# Nanobody variants against F0F1 ATP synthase subunit epsilon

The target was F0F1 ATP synthase subunit epsilon from Aestuariivirga sp.

Target sequence: MALHFELVSPARLLFSGDVASVTLPGTEGEMGIYPGHSPLLSTLRPGIVTVTRDGGATERIFVRGGMAEVNPQGLTLLAEVAIPMAEFTADALARQIQAAEADLASAKPGEATRKATEAIDQLRALQTSI

Starting nanobody, numbered sequentially along the chain: QVQLVESGGGLVQPGGSLRLSCAASGFTSSITVIAWFRQAPGKEREGVSWLFLKTGSATYVDSVKDRFTISRHNANNTVYLQMNMLKPEDTAIYYCAALDSGDGSSIGSSEEYWGQGTQVTVSS

Folding the sequences together gives this model.
Amino acid sequence: MALHFELVSPARLLFSGDVASVTLPGTEGEMGIYPGHSPLLSTLRPGIVTVTRDGGATERIFVRGGMAEVNPQGLTLLAEVAIPMAEFTADALARQIQAAEADLASAKPGEATRKATEAIDQLRALQTSI
Amino acid sequence: QVQLVESGGGLVQPGGSLRLSCAASGFTSSITVIAWFRQAPGKEREGVSWLFLKTGSATYVDSVKDRFTISRHNANNTVYLQMNMLKPEDTAIYYCAALDSGDGSSIGSSEEYWGQGTQVTVSS
């Protein structure tokens, strides 16, 4: 049994196809989505989406912002930023950190500050794994 | 070869409606997404709606939600974007795009096909 998974962003078309499962960083915590998963709608925290293919191979995508929807037809992610980890060089990571720091510098106190800080924390944690 | 030809753009007053058409040819079973993108003067091109062909479901960015509807007529292989309650900020060149997912071997390795665009101008 396969999970139909679609990943798009305003910048590019990324993926549409069948996979074994997806783990995603929902606002209430990491969640694993498998075929037949109950319907849900969740916003995304900055973090890693892990896609498991039929053979057990995994692919990882950094996402920031946007939302996930599960329904009987599958899982759709509309991510404001989505970058496959295979494309994520040290230079690309540094540019993402700089962008998040600029967001923090211009953020009003409150939610905007918390979101920018969380993105910076997640991105810096990724530096140790690349 | 996948070919996409947009039509239906034009000049319309604020609050008006337009329906864009994307005539598609050369589709294979590996074409899985049709989308509408737009590019306003001086801005980056941005996706605004996506039609997922295998499920028939659609997704929209918040700024056009409840005003735009993407749909497909299988009989004429045409994808439409119905745009209602148009605002001056909707002024842009609108592009139809298609995603060829290929064999799905790697995320981000899919092929994109683009139309030439059709101008939408919302002005009083």

All structures and binding effects described here were predicted by computation, not measured in experiments.

## 1. F52->T

The CDR2 mutation F52->T ranked lower than the starting design, which remained the running best. The phenylalanine had packed against target strand residues E6, V8 and T76, and with threonine the nanobody could not be placed reliably. A small, polar side chain probably could not cover the surface that the ring had covered.

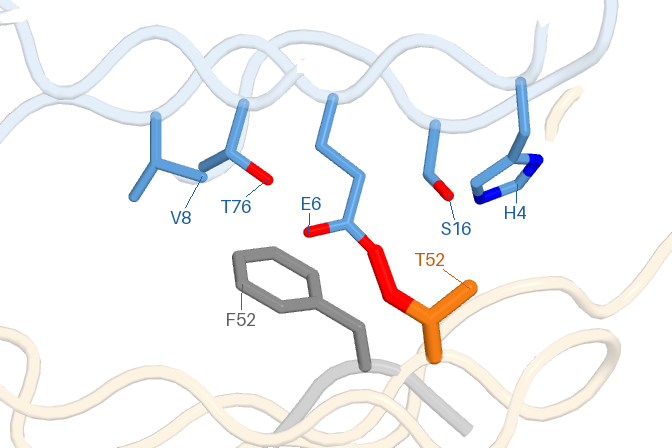
F52->T near target H4, E6, V8, S16 and T76, with the old side chain in gray, the new one in orange and target residues in blue. Throughout, dashed lines are the polar contacts of just the one model drawn; the text goes by what most predictions agree on, which may be fewer bonds.

## 2. L99->G + S105->D

With L99->G + S105->D in CDR3, the modelled interaction got weaker, and both mutations were dropped. Binder L99 had rested on target L13 and F15, while S105 had only grazed target R53 and E59. The variant had no dependable binding geometry. Loss of the leucine's hydrophobic contact or a new negative charge near E59 could have been responsible, but this pair did not separate the two.

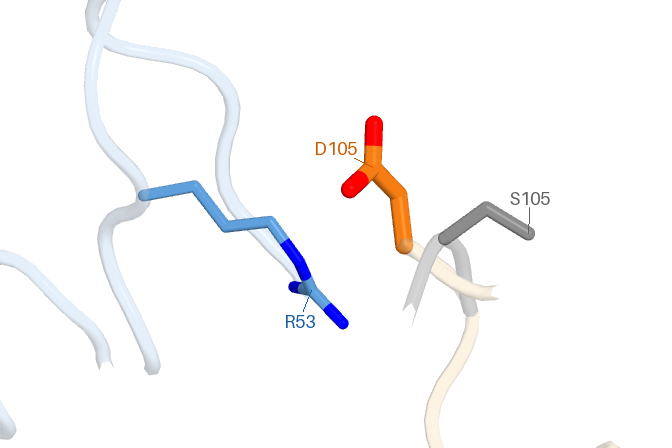
S105->D beside target R53.

## 3. S101->Q

S101->Q in CDR3 ranked higher and became the running best. Serine had hydrogen-bonded to the backbone of target S16. Glutamine kept that bond and also packed against target F15 and S16, although binder E112 stopped packing on target L13. The longer side chain seemed to help by burying more surface while still satisfying the same backbone partner.

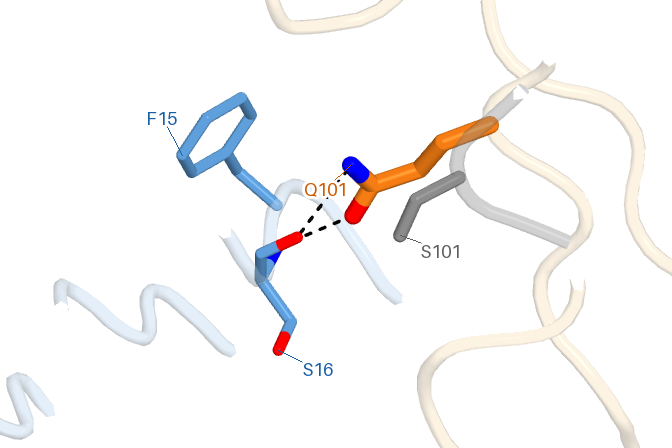
S101->Q with target F15 and S16.

## 4. V33->I

Adding V33->I in CDR1 strengthened the modelled interaction, and the mutation was carried forward with Q101. Valine had made only glancing contact with target L13 and S16. Isoleucine packed against S16, and binder L99 gained contact with target L14. The extra carbon probably filled a small gap at the interface.

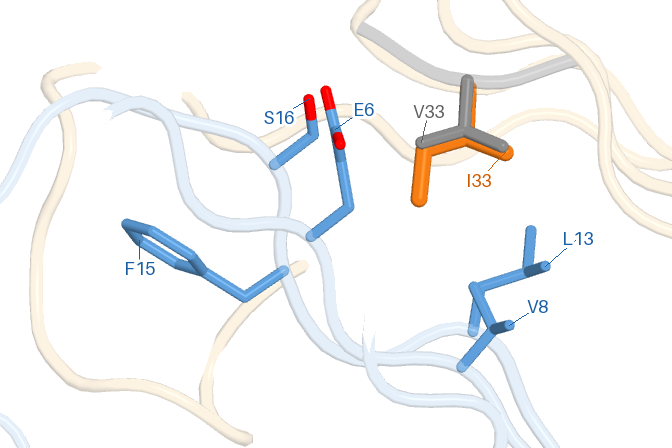
V33->I among target E6, V8, L13, F15 and S16.

## 5. I107->K

The CDR3 variant I107->K ranked far lower than the running best and was discarded. Isoleucine had nestled against target F15, V51, E59 and I61, with its backbone hydrogen-bonded to E59. Lysine left the complex without a reliable structure. Despite the nearby glutamate, this patch was largely hydrophobic, and burying a charge there was probably costly.

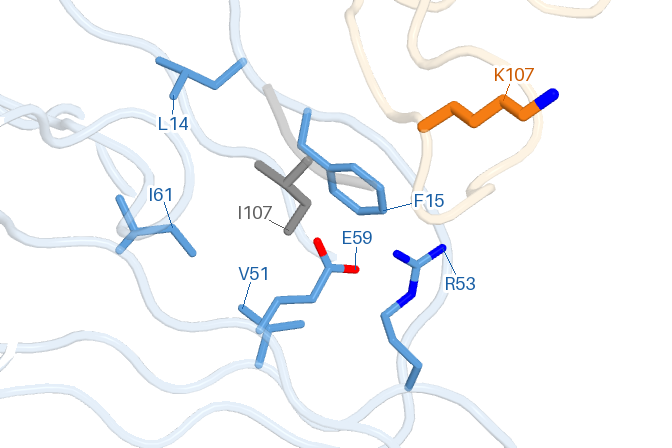
I107->K, overlaid on the earlier design's pose, with target L14, F15, V51, R53, E59 and I61.

## 6. L99->G

On its own, L99->G made the modelled interaction much weaker, so leucine stayed. In the running best it lay against target L13 and L14, whereas the glycine variant could not be positioned with confidence. Removing the side chain likely cost hydrophobic packing and may also have loosened CDR3. Glycine thus did harm without S105->D, though in a different background from variant 2.

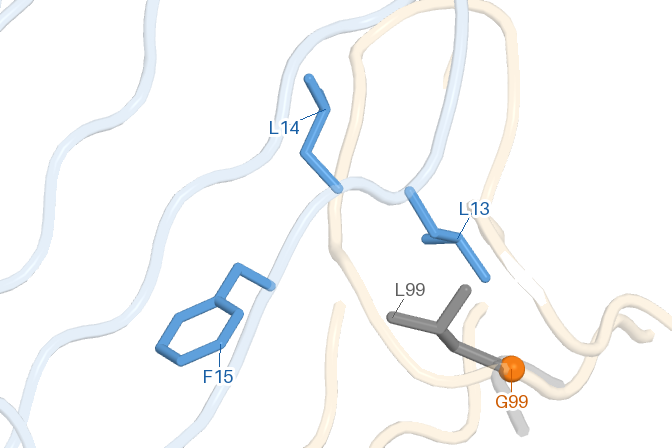
L99->G, superimposed on the earlier design's pose, with target L13, L14 and F15.

## 7. S57->V + S106->Y

Combining S57->V in CDR2 with S106->Y in CDR3 gave a lower-ranking variant, which was not kept. Valine turned a faint contact with target Q73 into packing. Tyrosine only brushed target R53 and E59, much as serine had brushed E59. These contacts did not explain the decline, and neither mutation was tested alone.

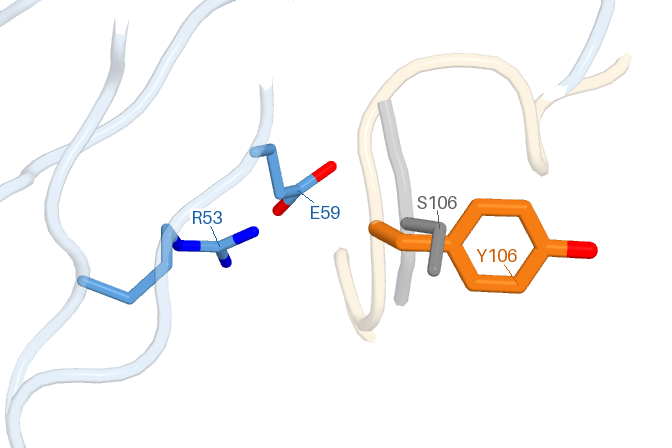
S106->Y near target R53 and E59.

## 8. F52->W

F52->W weakened the modelled interaction sharply, leaving the running best unchanged. Phenylalanine's packing on target E6, V8 and T76 gave way to an uncertain placement of the nanobody. Since both the smaller threonine and the larger tryptophan had ranked lower, the site appeared to need a particular size and shape, and aromatic character alone was not enough.

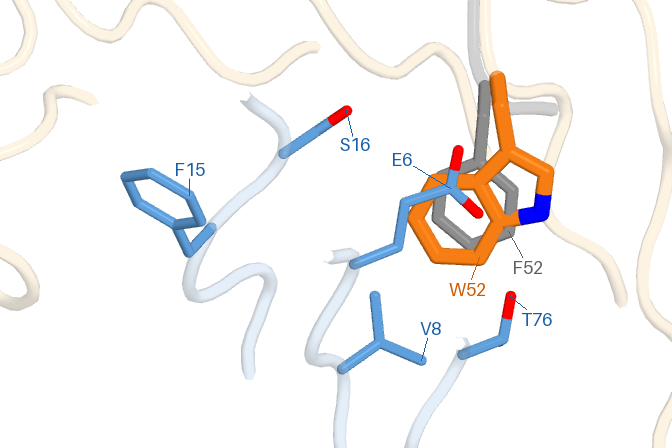
F52->W with target E6, V8, F15, S16 and T76.

## 9. I107->M + S110->R

The CDR3 pair I107->M + S110->R ranked lower and was set aside. Methionine preserved the packing on target F15, E59 and I61 and the backbone bond to E59, but lost target V51. Serine at 110 had hardly reached target L14. Arginine packed on it, hydrogen-bonded to the backbone of target L13 and formed a salt bridge with target E87, but also came close to the positively charged target R12. A poorer fit at 107, charge repulsion or both may have outweighed the added contacts.

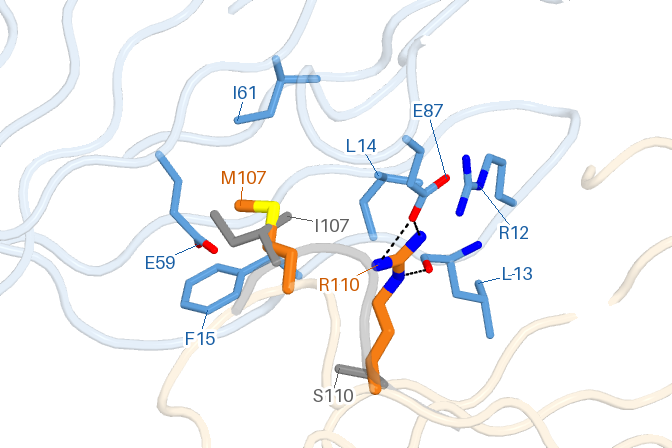
I107->M + S110->R among target R12, L13, L14, F15, E59, I61 and E87.

## 10. I107->Q + S110->W

With I107->Q + S110->W, the modelled interaction became much weaker, and neither mutation was retained. No trustworthy arrangement emerged to replace isoleucine's hydrophobic contacts or serine's light touch on target L14. A polar amide at 107 plausibly suited the patch poorly, as lysine had, although the bulky tryptophan could also have contributed.

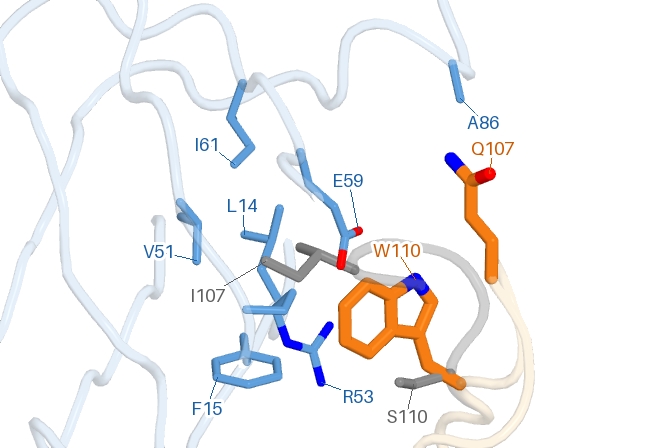
I107->Q + S110->W, overlaid on the earlier design's pose, with target L14, F15, V51, R53, E59, I61 and A86.

## 11. I33->S

I33->S ranked far lower, and the running best kept its isoleucine. The packing against target S16 disappeared, leaving serine in marginal contact with target L13. Together with the earlier gain over valine, this suggested that position 33 needed enough nonpolar bulk to reach the target strand.

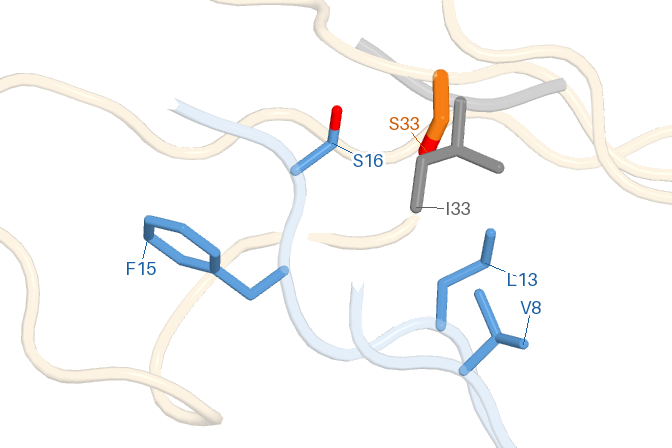
I33->S near target V8, L13, F15 and S16.

## 12. I107->Y + G108->Y

Introducing I107->Y + G108->Y greatly weakened the modelled interaction, and the pair was dropped. Tyrosine at 107 lay against target E59 and P84, giving up target F15, V51 and I61 and the backbone bond to E59. Glycine at 108 had skimmed target R12, L14, P84 and E87, while its replacement packed on target A86. Binder S105 gained a backbone hydrogen bond to target R53. The two large rings may have shifted the loop off its hydrophobic patch, but their separate effects remained unknown.

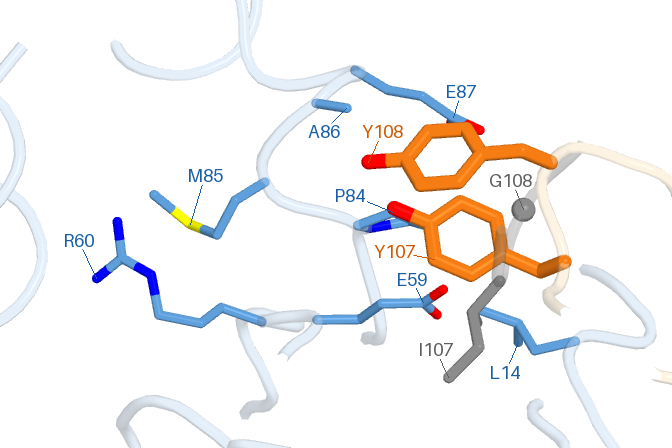
I107->Y + G108->Y with target L14, E59, R60, P84, M85, A86 and E87.

## 13. T55->Q

T55->Q in CDR2 left the ranking essentially unchanged and was not adopted. Threonine had sat at the fringe of target E6 and Q73, while glutamine packed against target H4 and hydrogen-bonded to it. The new bond may have done little more than replace bonds to water, as often happens at the edge of an interface.

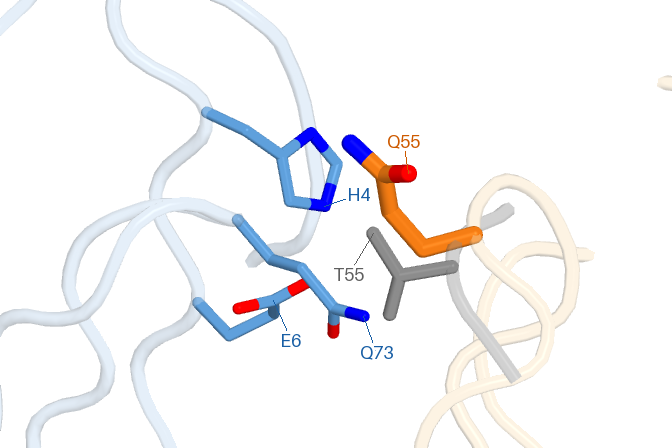
T55->Q beside target H4, E6 and Q73.

## 14. I107->P

The I107->P variant ranked far below the running best and was rejected. Isoleucine had supplied both hydrophobic packing and a backbone hydrogen bond to target E59, and with proline no convincing complex was predicted. Proline lacks a backbone amide hydrogen and restricts loop shape, so it could have disrupted both roles.

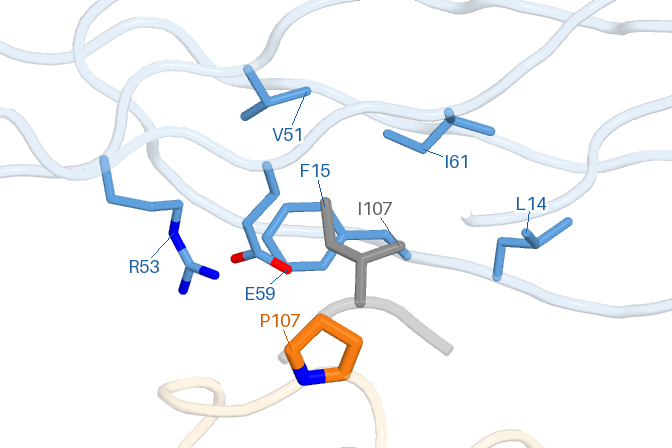
I107->P, superimposed on the earlier design's pose, with target L14, F15, V51, R53, E59 and I61.

## 15. D103->E + S110->G

With D103->E + S110->G in CDR3, the modelled interaction got stronger, and both joined I33 and Q101 in the running best. Position 103 had no persistent target contact before or after, and glycine gave up serine's slight contact with target L14. The gains appeared elsewhere in the loop. The backbone of binder S105 hydrogen-bonded to target R53, and that of binder G108 bonded to target R12 and to the backbone of L14. The pair may have let CDR3 settle closer to the target, though neither mutation could be credited alone.

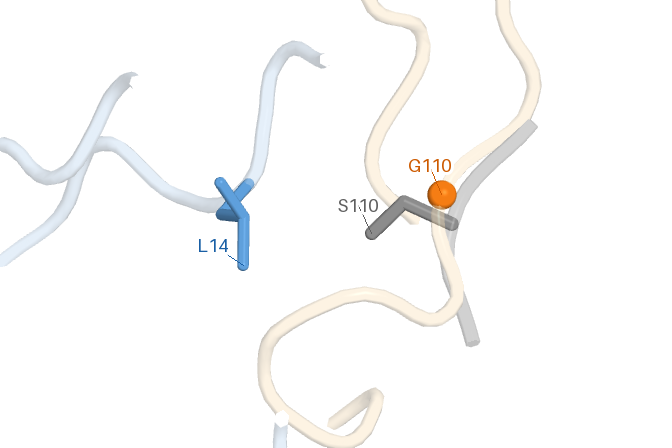
S110->G near target L14.

## 16. W50->M

W50->M in CDR2 ranked far lower, so tryptophan was retained. Its ring had packed on target V8 and L78, whereas methionine contacted V8 and L13 and lost L78. Binder I33 and A35 also gained packing on target L13, and binder F37 on target A11. These additions apparently could not make up for a broad, rigid ring spanning V8 and L78.

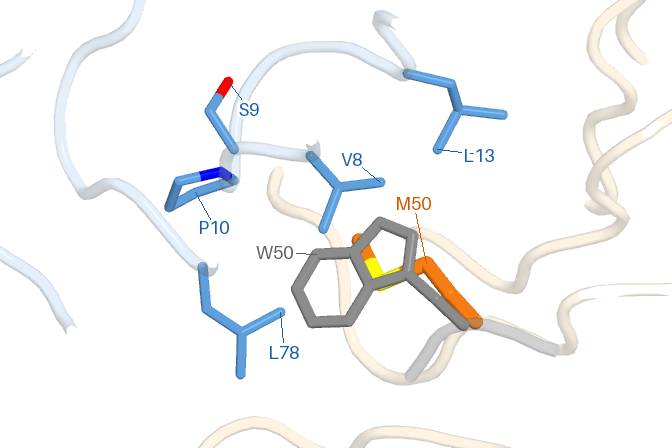
W50->M with target V8, S9, P10, L13 and L78.

## Final design

The best design overall was variant 15, carrying V33->I + S101->Q + D103->E + S110->G. It ranked far higher than the starting nanobody, and its interface was predicted with confidence.

Final sequence: QVQLVESGGGLVQPGGSLRLSCAASGFTSSITIIAWFRQAPGKEREGVSWLFLKTGSATYVDSVKDRFTISRHNANNTVYLQMNMLKPEDTAIYYCAALDQGEGSSIGSGEEYWGQGTQVTVSS

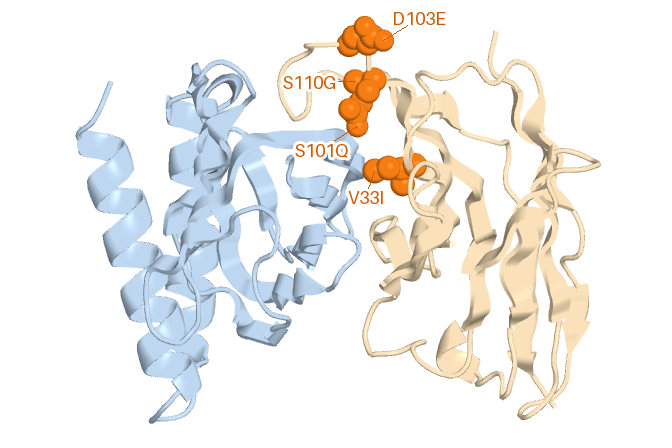
The whole final complex, with the target in pale blue, the nanobody in pale orange and the side chains that differ from the start as orange spheres.

## What the predictions favored for this target

The predictions favored closely fitted hydrophobic side chains against the target's strands. Binder W50 covered target V8 and L78, binder F52 lay on target E6, V8 and T76, and binder L99 rested on target L13. Binder I107 fitted the patch formed by target F15, V51, E59 and I61, and every variant that replaced it ranked lower. Near target S16, isoleucine was preferred to valine or serine at binder position 33, and glutamine at 101 combined packing with a hydrogen bond to the target backbone.

Backbone hydrogen bonds completed the modelled interface, linking binder G47 to target P10, S105 to target R53, I107 to target E59, G108 to target R12 and L14, and E112 to target L13. E103 and G110 were favored as a pair, possibly through their effect on loop shape.

The predictions argued against charge or proline at 107, against shrinking 33 or 99, against methionine at 50, and against threonine or tryptophan at 52. Bulky residues at 106, 108 and 110 appeared only in lower-ranking pairs, so the case against each was less certain. Extra contacts did not by themselves raise the ranking, and the favored variants were those that added to the interface while keeping its hydrophobic anchors in place.